# Mutations in a nanobody designed against a DUF1659 protein

The target is a DUF1659 domain-containing protein from Bacillaceae.

Target sequence: MDIRIEYKLFKNVGGTLIAEKFNRFEVITVRNDLDPNSPEGTDEIKTELAEVIGEPKSNIKLINDYPV

Starting nanobody, numbered sequentially along the chain: QVQLQESGGGLVQAGESLRLSCAASGGTSSIKTMGWFRQAPGKEREFVASIGLSSGTRYAMDFVKGRFTISRDNSKNTLYLQMNSLKPEDTAVYYCAALLDLNFTLRAERWNYWGQGTQVTVSS

Predicted starting complex, target first:
Amino acid sequence: MDIRIEYKLFKNVGGTLIAEKFNRFEVITVRNDLDPNSPEGTDEIKTELAEVIGEPKSNIKLINDYPV
Amino acid sequence: QVQLQESGGGLVQAGESLRLSCAASGGTSSIKTMGWFRQAPGKEREFVASIGLSSGTRYAMDFVKGRFTISRDNSKNTLYLQMNSLKPEDTAVYYCAALLDLNFTLRAERWNYWGQGTQVTVSS
């Protein structure tokens, strides 16, 4: 299923990861039975999102998910 | 049971500095992340900064860039927040928090342990 993810991207600034001012959005495809509120679902979303946007998973913090 | 106790809050003038401390006690070996949140009157608690206890990795919000520094004394299980160049908009109750999960989150309701808070008031 496709979901729209709202997330905060952090960038390394002088050895500290600093949040970007504005949230980002991305549509990703995940397995149909994924629970975005579970720890496993959250980790799967971050893993897929990291690959899609080309950023380390540790730089991404999820805010919300929306139906597409 | 983890217990967190903040100290170092107070009333200061704009442009001054404060250092907040948070002492952790109890079953602290399971804690993966410690951090600071703040809550201004009529607002939700908002994430300020965190540090990973194993990695030392620091996260901070853009509004504290260059002004606040999170640090930790490993030998004392104490978390610090050095707050420089304080502004009236920094007025809030500051909370120390602890997270048992390596998957750090900005959502306050997902953090496992909380201190009672310390008031920081910045007057112009």
């Amino acid at each position: 299923m496709d979901i729209r993810i709202e997330y905060k991207l952090f960038k390394n600034v002088g050895g500290t990861l600093i949040a970007e001012k504005f949230n980002r959005f991305e549509v990703i495809t995940v397995r149909n039975d994924l629970d975005p509120n579970s720890p496993e679902g959250t980790d799967e979303i971050k893993t897929e999102l990291a690959e899609v946007i080309g950023e380390p998973k540790s730089n991404i913090k999820l805010i919300n998910d929306y139906p597409v | 049971q983890v217990q967190l106790q903040e100290s170092g809050g107070g009333l200061v003038q704009a442009g001054e500095s404060l250092r907040l401390s948070c002492a952790a006690s109890g079953g602290t070996s399971s804690i993966k992340t410690m951090g600071w949140f703040r809550q201004a009157p009529g607002k939700e608690r908002e994430f300020v900064a965190s540090i990973g206890l194993s990695s030392g990795t620091r996260y901070a919000m853009d509004f504290v860039k260059g002004r606040f520094t999170i640090s930790r004394d490993n030998s004392k299980n104490t978390l610090y927040l050095q707050m420089n160049s304080l502004k009236p908009e920094d007025t809030a109750v500051y909370y120390c928090a602890a997270l048992l999960d390596l998957n750090f989150t900005l959502r306050a309701e997902r953090w496992n342990y909380w201190g009672q808070g310390t008031q920081v008031t910045v007057s112009s």

All structures and effects are computed rather than measured, with each outcome drawn from a comparison of predicted interfaces.

(1) The first candidate carries Asn103→Lys in the nanobody's CDR3 and is predicted to destabilize the complex. Asn103 only grazes target Asp43, and the lysine makes an equally marginal contact with target Pro39, forming no salt bridge to the aspartate. Elsewhere, binder Met61 loses its packing against target Ala19. The longer, charged side chain seems to bring nothing in return, and the starting design remains the baseline.

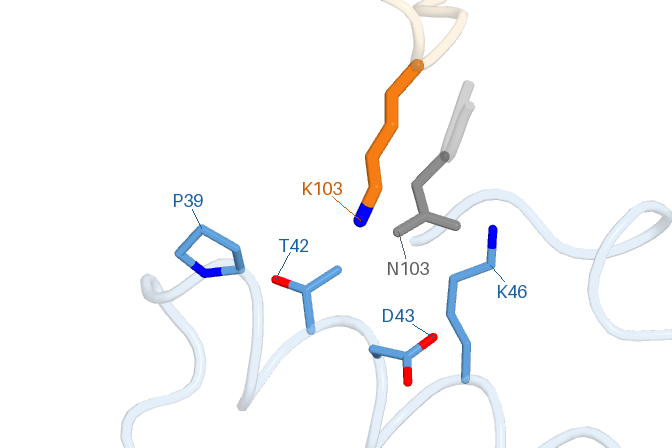
Asn103→Lys, with the old side chain in gray, the new one in orange, and target Pro39, Thr42, Asp43 and Lys46 in blue. Here and below, any dashes link polar atoms that lie close in one sampled model; the text counts only contacts that most of the models share.

(2) With Leu102→Glu/Arg110→Gln, both in CDR3, the modelled interaction gets stronger. Leu102 has no lasting contact with the target, whereas the glutamate just reaches target Lys61, whose positive charge may attract it. Gln110 gives up the arginine's faint contacts with target Asn37 and Thr42, and binder Leu106 no longer rests on target Phe10. This comparison alone cannot assign the gain to either mutation, and both enter the baseline.

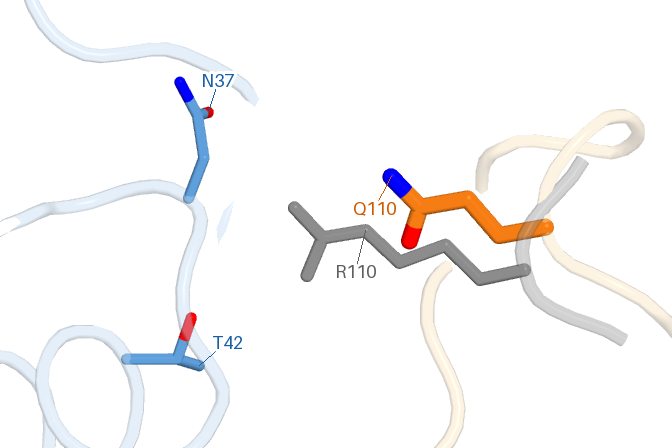
Arg110→Gln beside target Asn37 and Thr42.

(3) Tyr59→Lys/Arg107→Tyr, in CDR2 and CDR3 respectively, is predicted to impair binding severely. In the baseline, Tyr59 lies against target Phe10, Leu17 and Lys61 and hydrogen-bonds to the backbone of Ser58, while Arg107 only brushes target Ile63 and Asn64. The candidate cannot be placed reliably on the target, so its contacts are unknown. Trading a well-packed ring for a positive charge beside Lys61 is a plausible cause, although the two mutations are not separated here. Neither is kept.

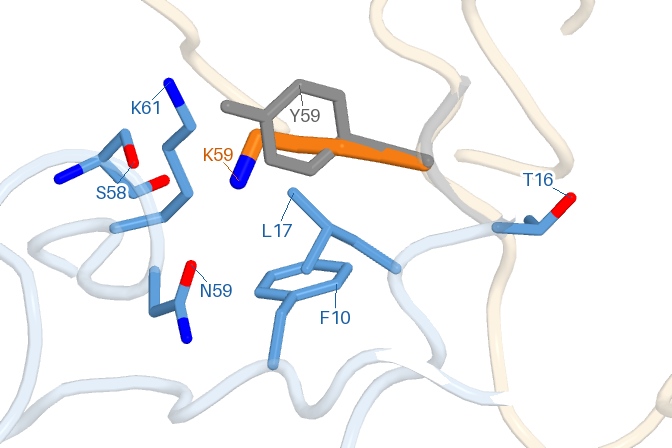
Tyr59→Lys, superimposed on the earlier design's pose, with target Phe10, Thr16, Leu17, Ser58, Asn59 and Lys61.

(4) The CDR3 mutation Asn103→Thr is predicted to be harmful. In this baseline the asparagine lightly touches target Lys46 and Lys61, and threonine retains only the contact with Lys46. Threonine is polar too, but its short, branched side chain may reach the target less readily than an amide does. Asn103 stays.

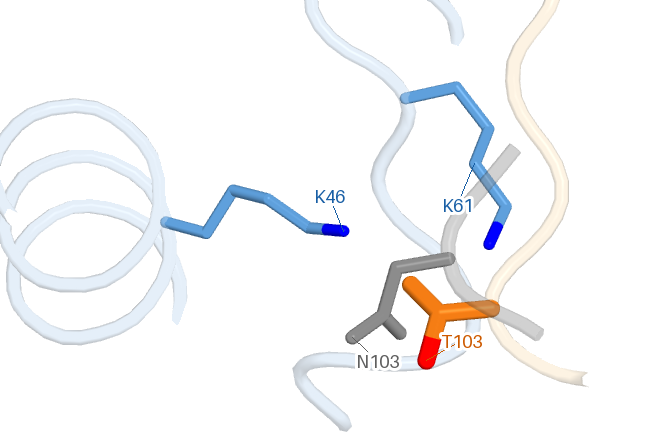
Asn103→Thr with target Lys46 and Lys61.

(5) Combining Tyr59→Asp/Leu106→Asn, in CDR2 and CDR3, makes the modelled interaction much weaker. The pair removes both the tyrosine ring that meets target Phe10, Leu17 and Lys61 and the leucine that leans on target Lys8 and Lys61. No dependable arrangement of the complex emerges. Small polar groups are probably poor substitutes against these rings and hydrocarbon chains, but each mutation's share of the loss is unknown. The baseline is unchanged.

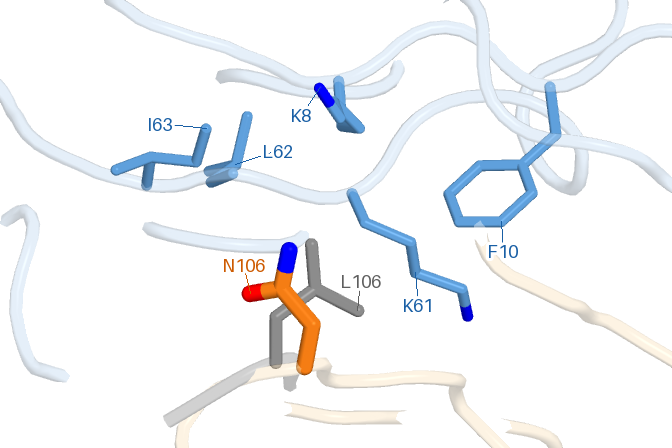
Leu106→Asn, superimposed on the earlier design's pose, with target Lys8, Phe10, Lys61, Leu62 and Ile63.

(6) Gln110→Arg restores the original CDR3 residue and is predicted to leave binding essentially unchanged. The glutamine has no persistent partner, while the arginine lies against target Asn37 and hydrogen-bonds to it, evidently for little net benefit. Because this candidate differs from the start only by Glu102, it points to Leu102→Glu as the source of the gain in candidate 2. The baseline keeps Gln110.

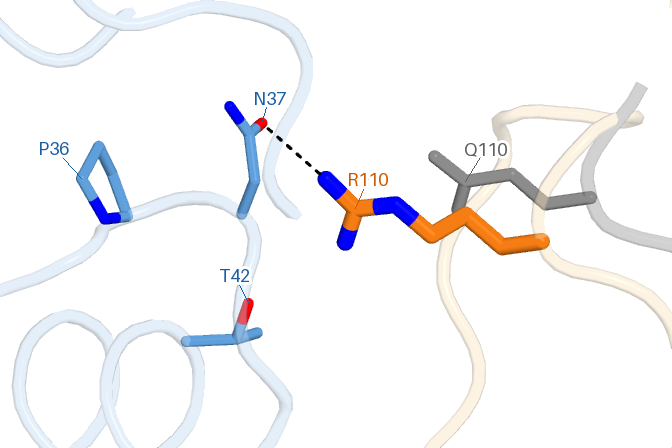
Gln110→Arg near target Pro36, Asn37 and Thr42.

(7) Leu99→Ser, near the beginning of CDR3, is predicted to stabilize the complex. Neither side chain makes a sustained contact with the target, but new contacts appear further along the loop. Binder Thr105 settles against target Leu62, and binder Leu106 regains target Phe10 and forms a main-chain hydrogen bond with Leu62. The effect therefore appears indirect: the smaller residue may let CDR3 lie more closely along the target strand. Ser99 joins the baseline.

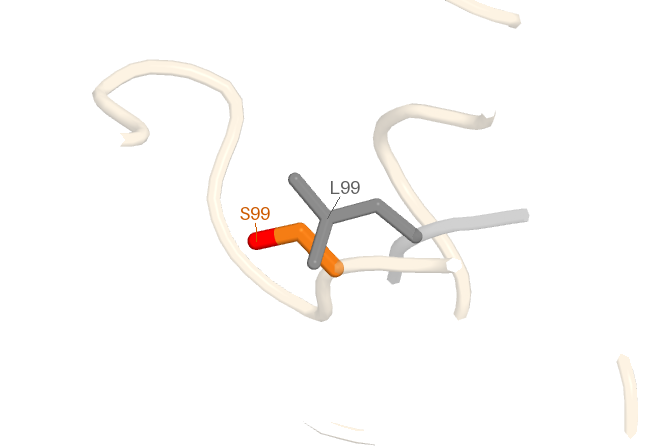
Leu99→Ser, with no target residue near enough to be shown.

(8) For Tyr59→Arg in CDR2, the prediction is a large loss of binding. The tyrosine's contacts with target Phe10, Leu17, Ser58 and Lys61 give way to a complex with no trustworthy geometry. Arginine can donate hydrogen bonds, but it lacks the ring and would bring a positive charge close to Lys61. The mutation is discarded, and it shows that a change at position 59 alone can cause a loss like those of candidates 3 and 5.

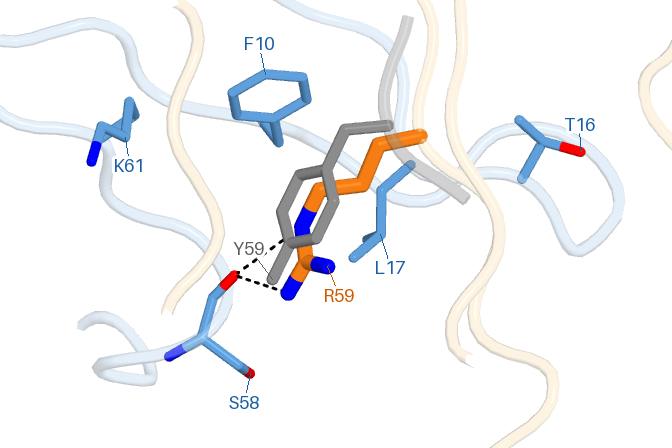
Tyr59→Arg among target Phe10, Thr16, Leu17, Ser58 and Lys61.

(9) Asn103→Leu in CDR3 is predicted to destabilize the complex greatly. By now Asn103 both packs against target Lys46 and hydrogen-bonds to it. Leucine is similar in size but has no polar group, and it rests instead on target Asp43, while binder Leu106 loses contact with target Phe10. Together with the lysine and threonine results, this suggests that the charged face of the target helix favors an amide's particular reach and hydrogen bonding. The asparagine is retained.

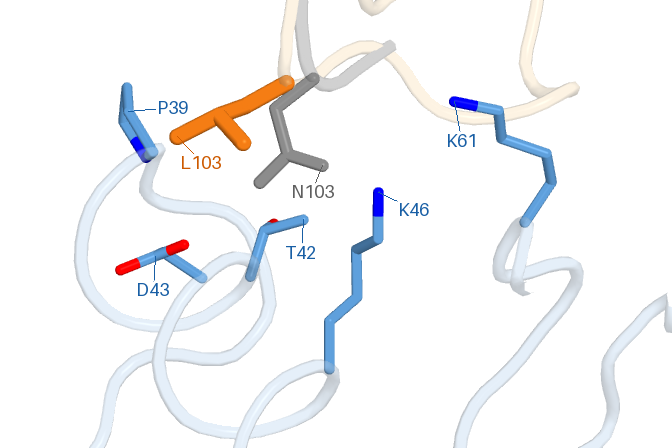
Asn103→Leu with target Pro39, Thr42, Asp43, Lys46 and Lys61.

(10) The CDR2 mutation Arg58→Thr is predicted to be harmless, though of no clear benefit. Arginine lies against target Thr16, and threonine exchanges that packing for a hydrogen bond to the same residue. Both keep the main-chain hydrogen bond with target Leu17, which may explain why so different a side chain is tolerated. The baseline does not change.

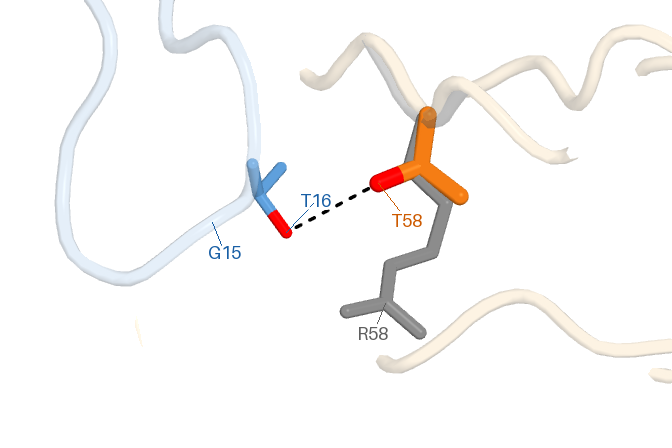
Arg58→Thr beside target Gly15 and Thr16.

(11) At the same position, Arg58→Val is predicted to improve binding. Like arginine, valine rests on target Thr16 and pairs through its backbone with Leu17, so the contacts do not explain the gain. Its branched side chain favors an extended strand, but so does threonine's, and any advantage may lie in combining that shape with a nonpolar surface. Val58 is carried forward.

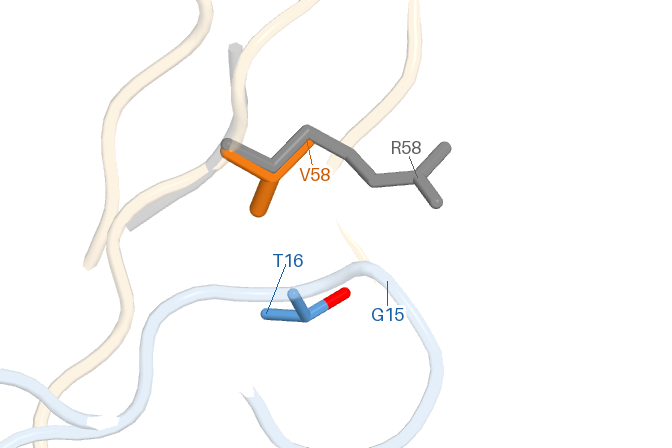
Arg58→Val beside target Gly15 and Thr16.

(12) With Phe104→Asp in CDR3, the modelled interaction gets weaker. The phenylalanine lies along target Lys61, whereas the aspartate forms salt bridges with target Lys46 and Lys61. Meanwhile, binder Asn103 loses a hydrogen bond to target Asp43. Charged groups must shed water to pair, and the new salt bridges apparently fail to repay the lost ring packing and hydrogen bond. Phe104 remains in the baseline.

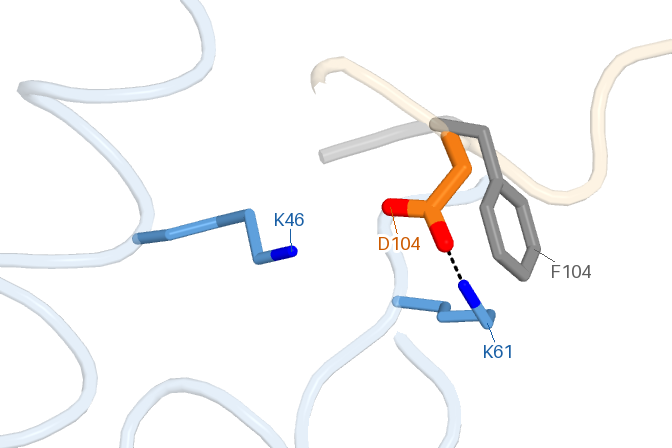
Phe104→Asp with target Lys46 and Lys61.

(13) Thr33→Ile in CDR1 has no appreciable effect on predicted binding. Neither residue engages the target consistently, so the added hydrophobic surface seems to have nothing to meet across the interface. The mutation is not adopted.

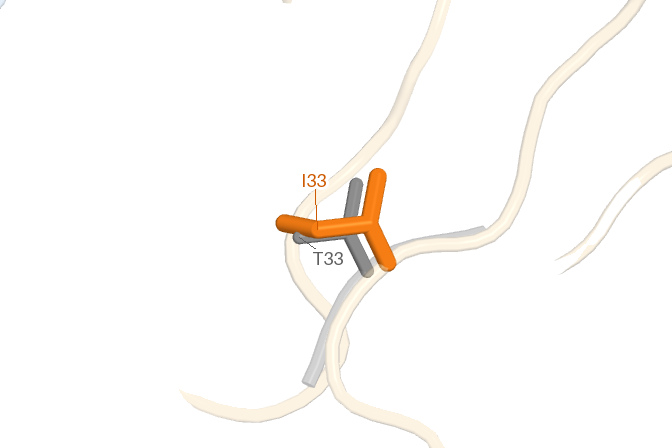
Thr33→Ile, with no target residue close enough to appear.

(14) Tyr59→Leu in CDR2 is predicted to be very harmful. Leucine still touches target Phe10, Leu17 and Lys61, but it cannot make the tyrosine's hydrogen bond to the backbone of Ser58. Hydrophobic contact alone thus seems insufficient here. Since the hydroxyl and the aromatic ring disappear together, their contributions cannot be told apart. The baseline keeps Tyr59.

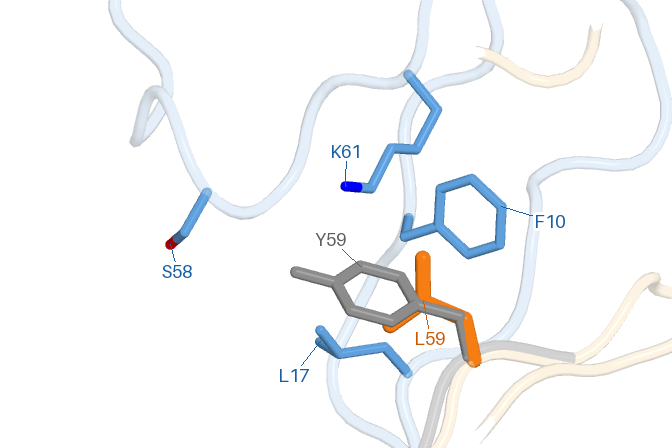
Tyr59→Leu among target Phe10, Leu17, Ser58 and Lys61.

(15) Introducing Leu106→Ser in CDR3 weakens the modelled interaction sharply. The baseline leucine nestles among target Lys8, Phe10, Lys61 and Ile63, with its main chain hydrogen-bonded to that of Leu62. With serine, the nanobody finds no well-defined position on the target. The small hydroxyl side chain probably leaves unfilled a site lined by hydrophobic residues and the hydrocarbon stems of the lysines. It is not kept.

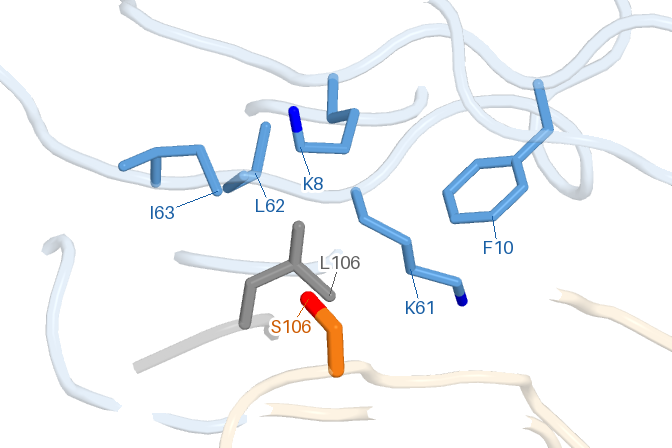
Leu106→Ser with target Lys8, Phe10, Lys61, Leu62 and Ile63.

(16) The next candidate, Leu106→Arg, is predicted to impair binding severely. The leucine's packing around target Phe10 and Ile63 is replaced by an arrangement too uncertain to interpret. Arginine offers ample bulk, but it may be too long for the site, and its charge would sit near target Lys8 and Lys61. The baseline stands.

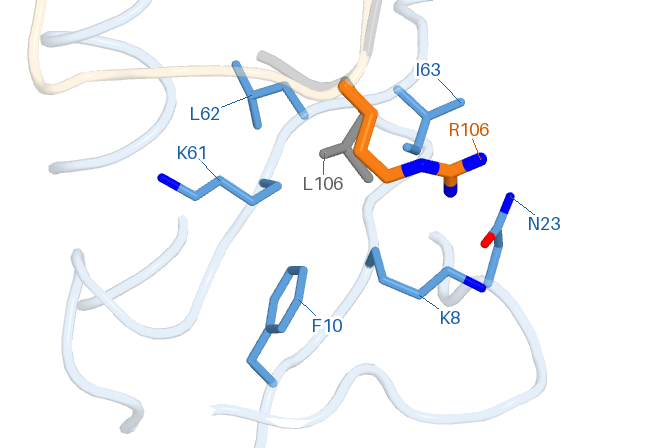
Leu106→Arg with target Lys8, Phe10, Asn23, Lys61, Leu62 and Ile63.

(17) Leu106→Ile is predicted to destabilize the complex greatly. Isoleucine preserves the packing against target Lys8, Lys61 and Ile63 and the backbone bond with Leu62, but it no longer reaches Phe10. Branching closer to the backbone may spoil the fit. The missing contact may not account for the whole loss, since candidate 2 also gives it up and is nonetheless predicted to improve. Leu106 is retained.

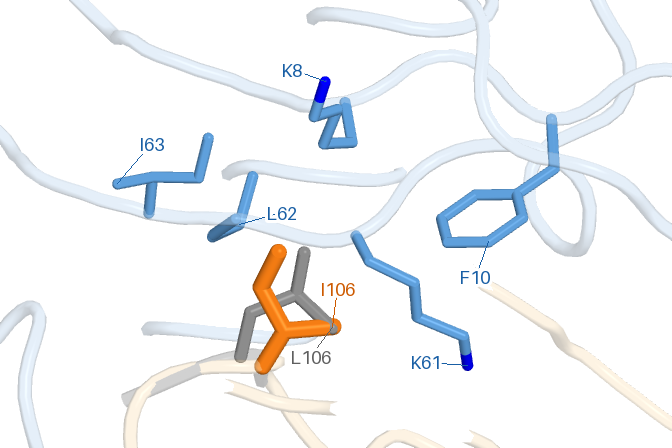
Leu106→Ile with target Lys8, Phe10, Lys61, Leu62 and Ile63.

The best design overall is candidate 11, which carries Arg58→Val/Leu99→Ser/Leu102→Glu/Arg110→Gln. Its interface is modelled with confidence, and it is predicted to bind far better than the starting nanobody.

Final sequence: QVQLQESGGGLVQAGESLRLSCAASGGTSSIKTMGWFRQAPGKEREFVASIGLSSGTVYAMDFVKGRFTISRDNSKNTLYLQMNSLKPEDTAVYYCAASLDENFTLRAEQWNYWGQGTQVTVSS

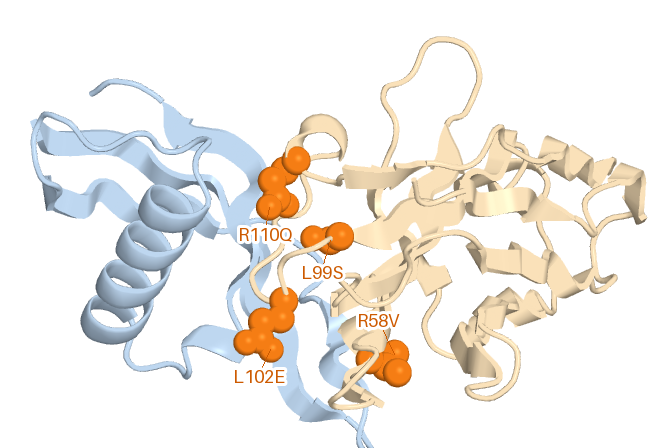
The whole final complex, with the target in pale blue, the binder in pale orange and the side chains that differ from the start as orange spheres.

The predictions favor a binder that pairs its backbone with two target strands, through positions 58 and 60 at target Leu17 and Ala19 and through position 106 at target Leu62. Binder Tyr59 and Leu106 appear to carry the interface, both meeting target Phe10 and Lys61. Position 59 is best served by an aromatic ring with a hydroxyl for the backbone of target Ser58, and position 106 by the specific shape of leucine.

Around this core, the favored side chains are an amide at 103 for target Asp43 and Lys46, a hydrophobic ring at 104 against target Lys61, glutamate at 102 near the same lysine, and valine at 58 against target Thr16. A small serine at 99 seems to help from outside the interface, while the exchanges tried at 33 and 110 matter little. The predictions disfavor charged or aliphatic replacements for Tyr59, small, charged or differently branched replacements for Leu106, loss of the amide at 103, and trading the ring at 104 for salt bridges.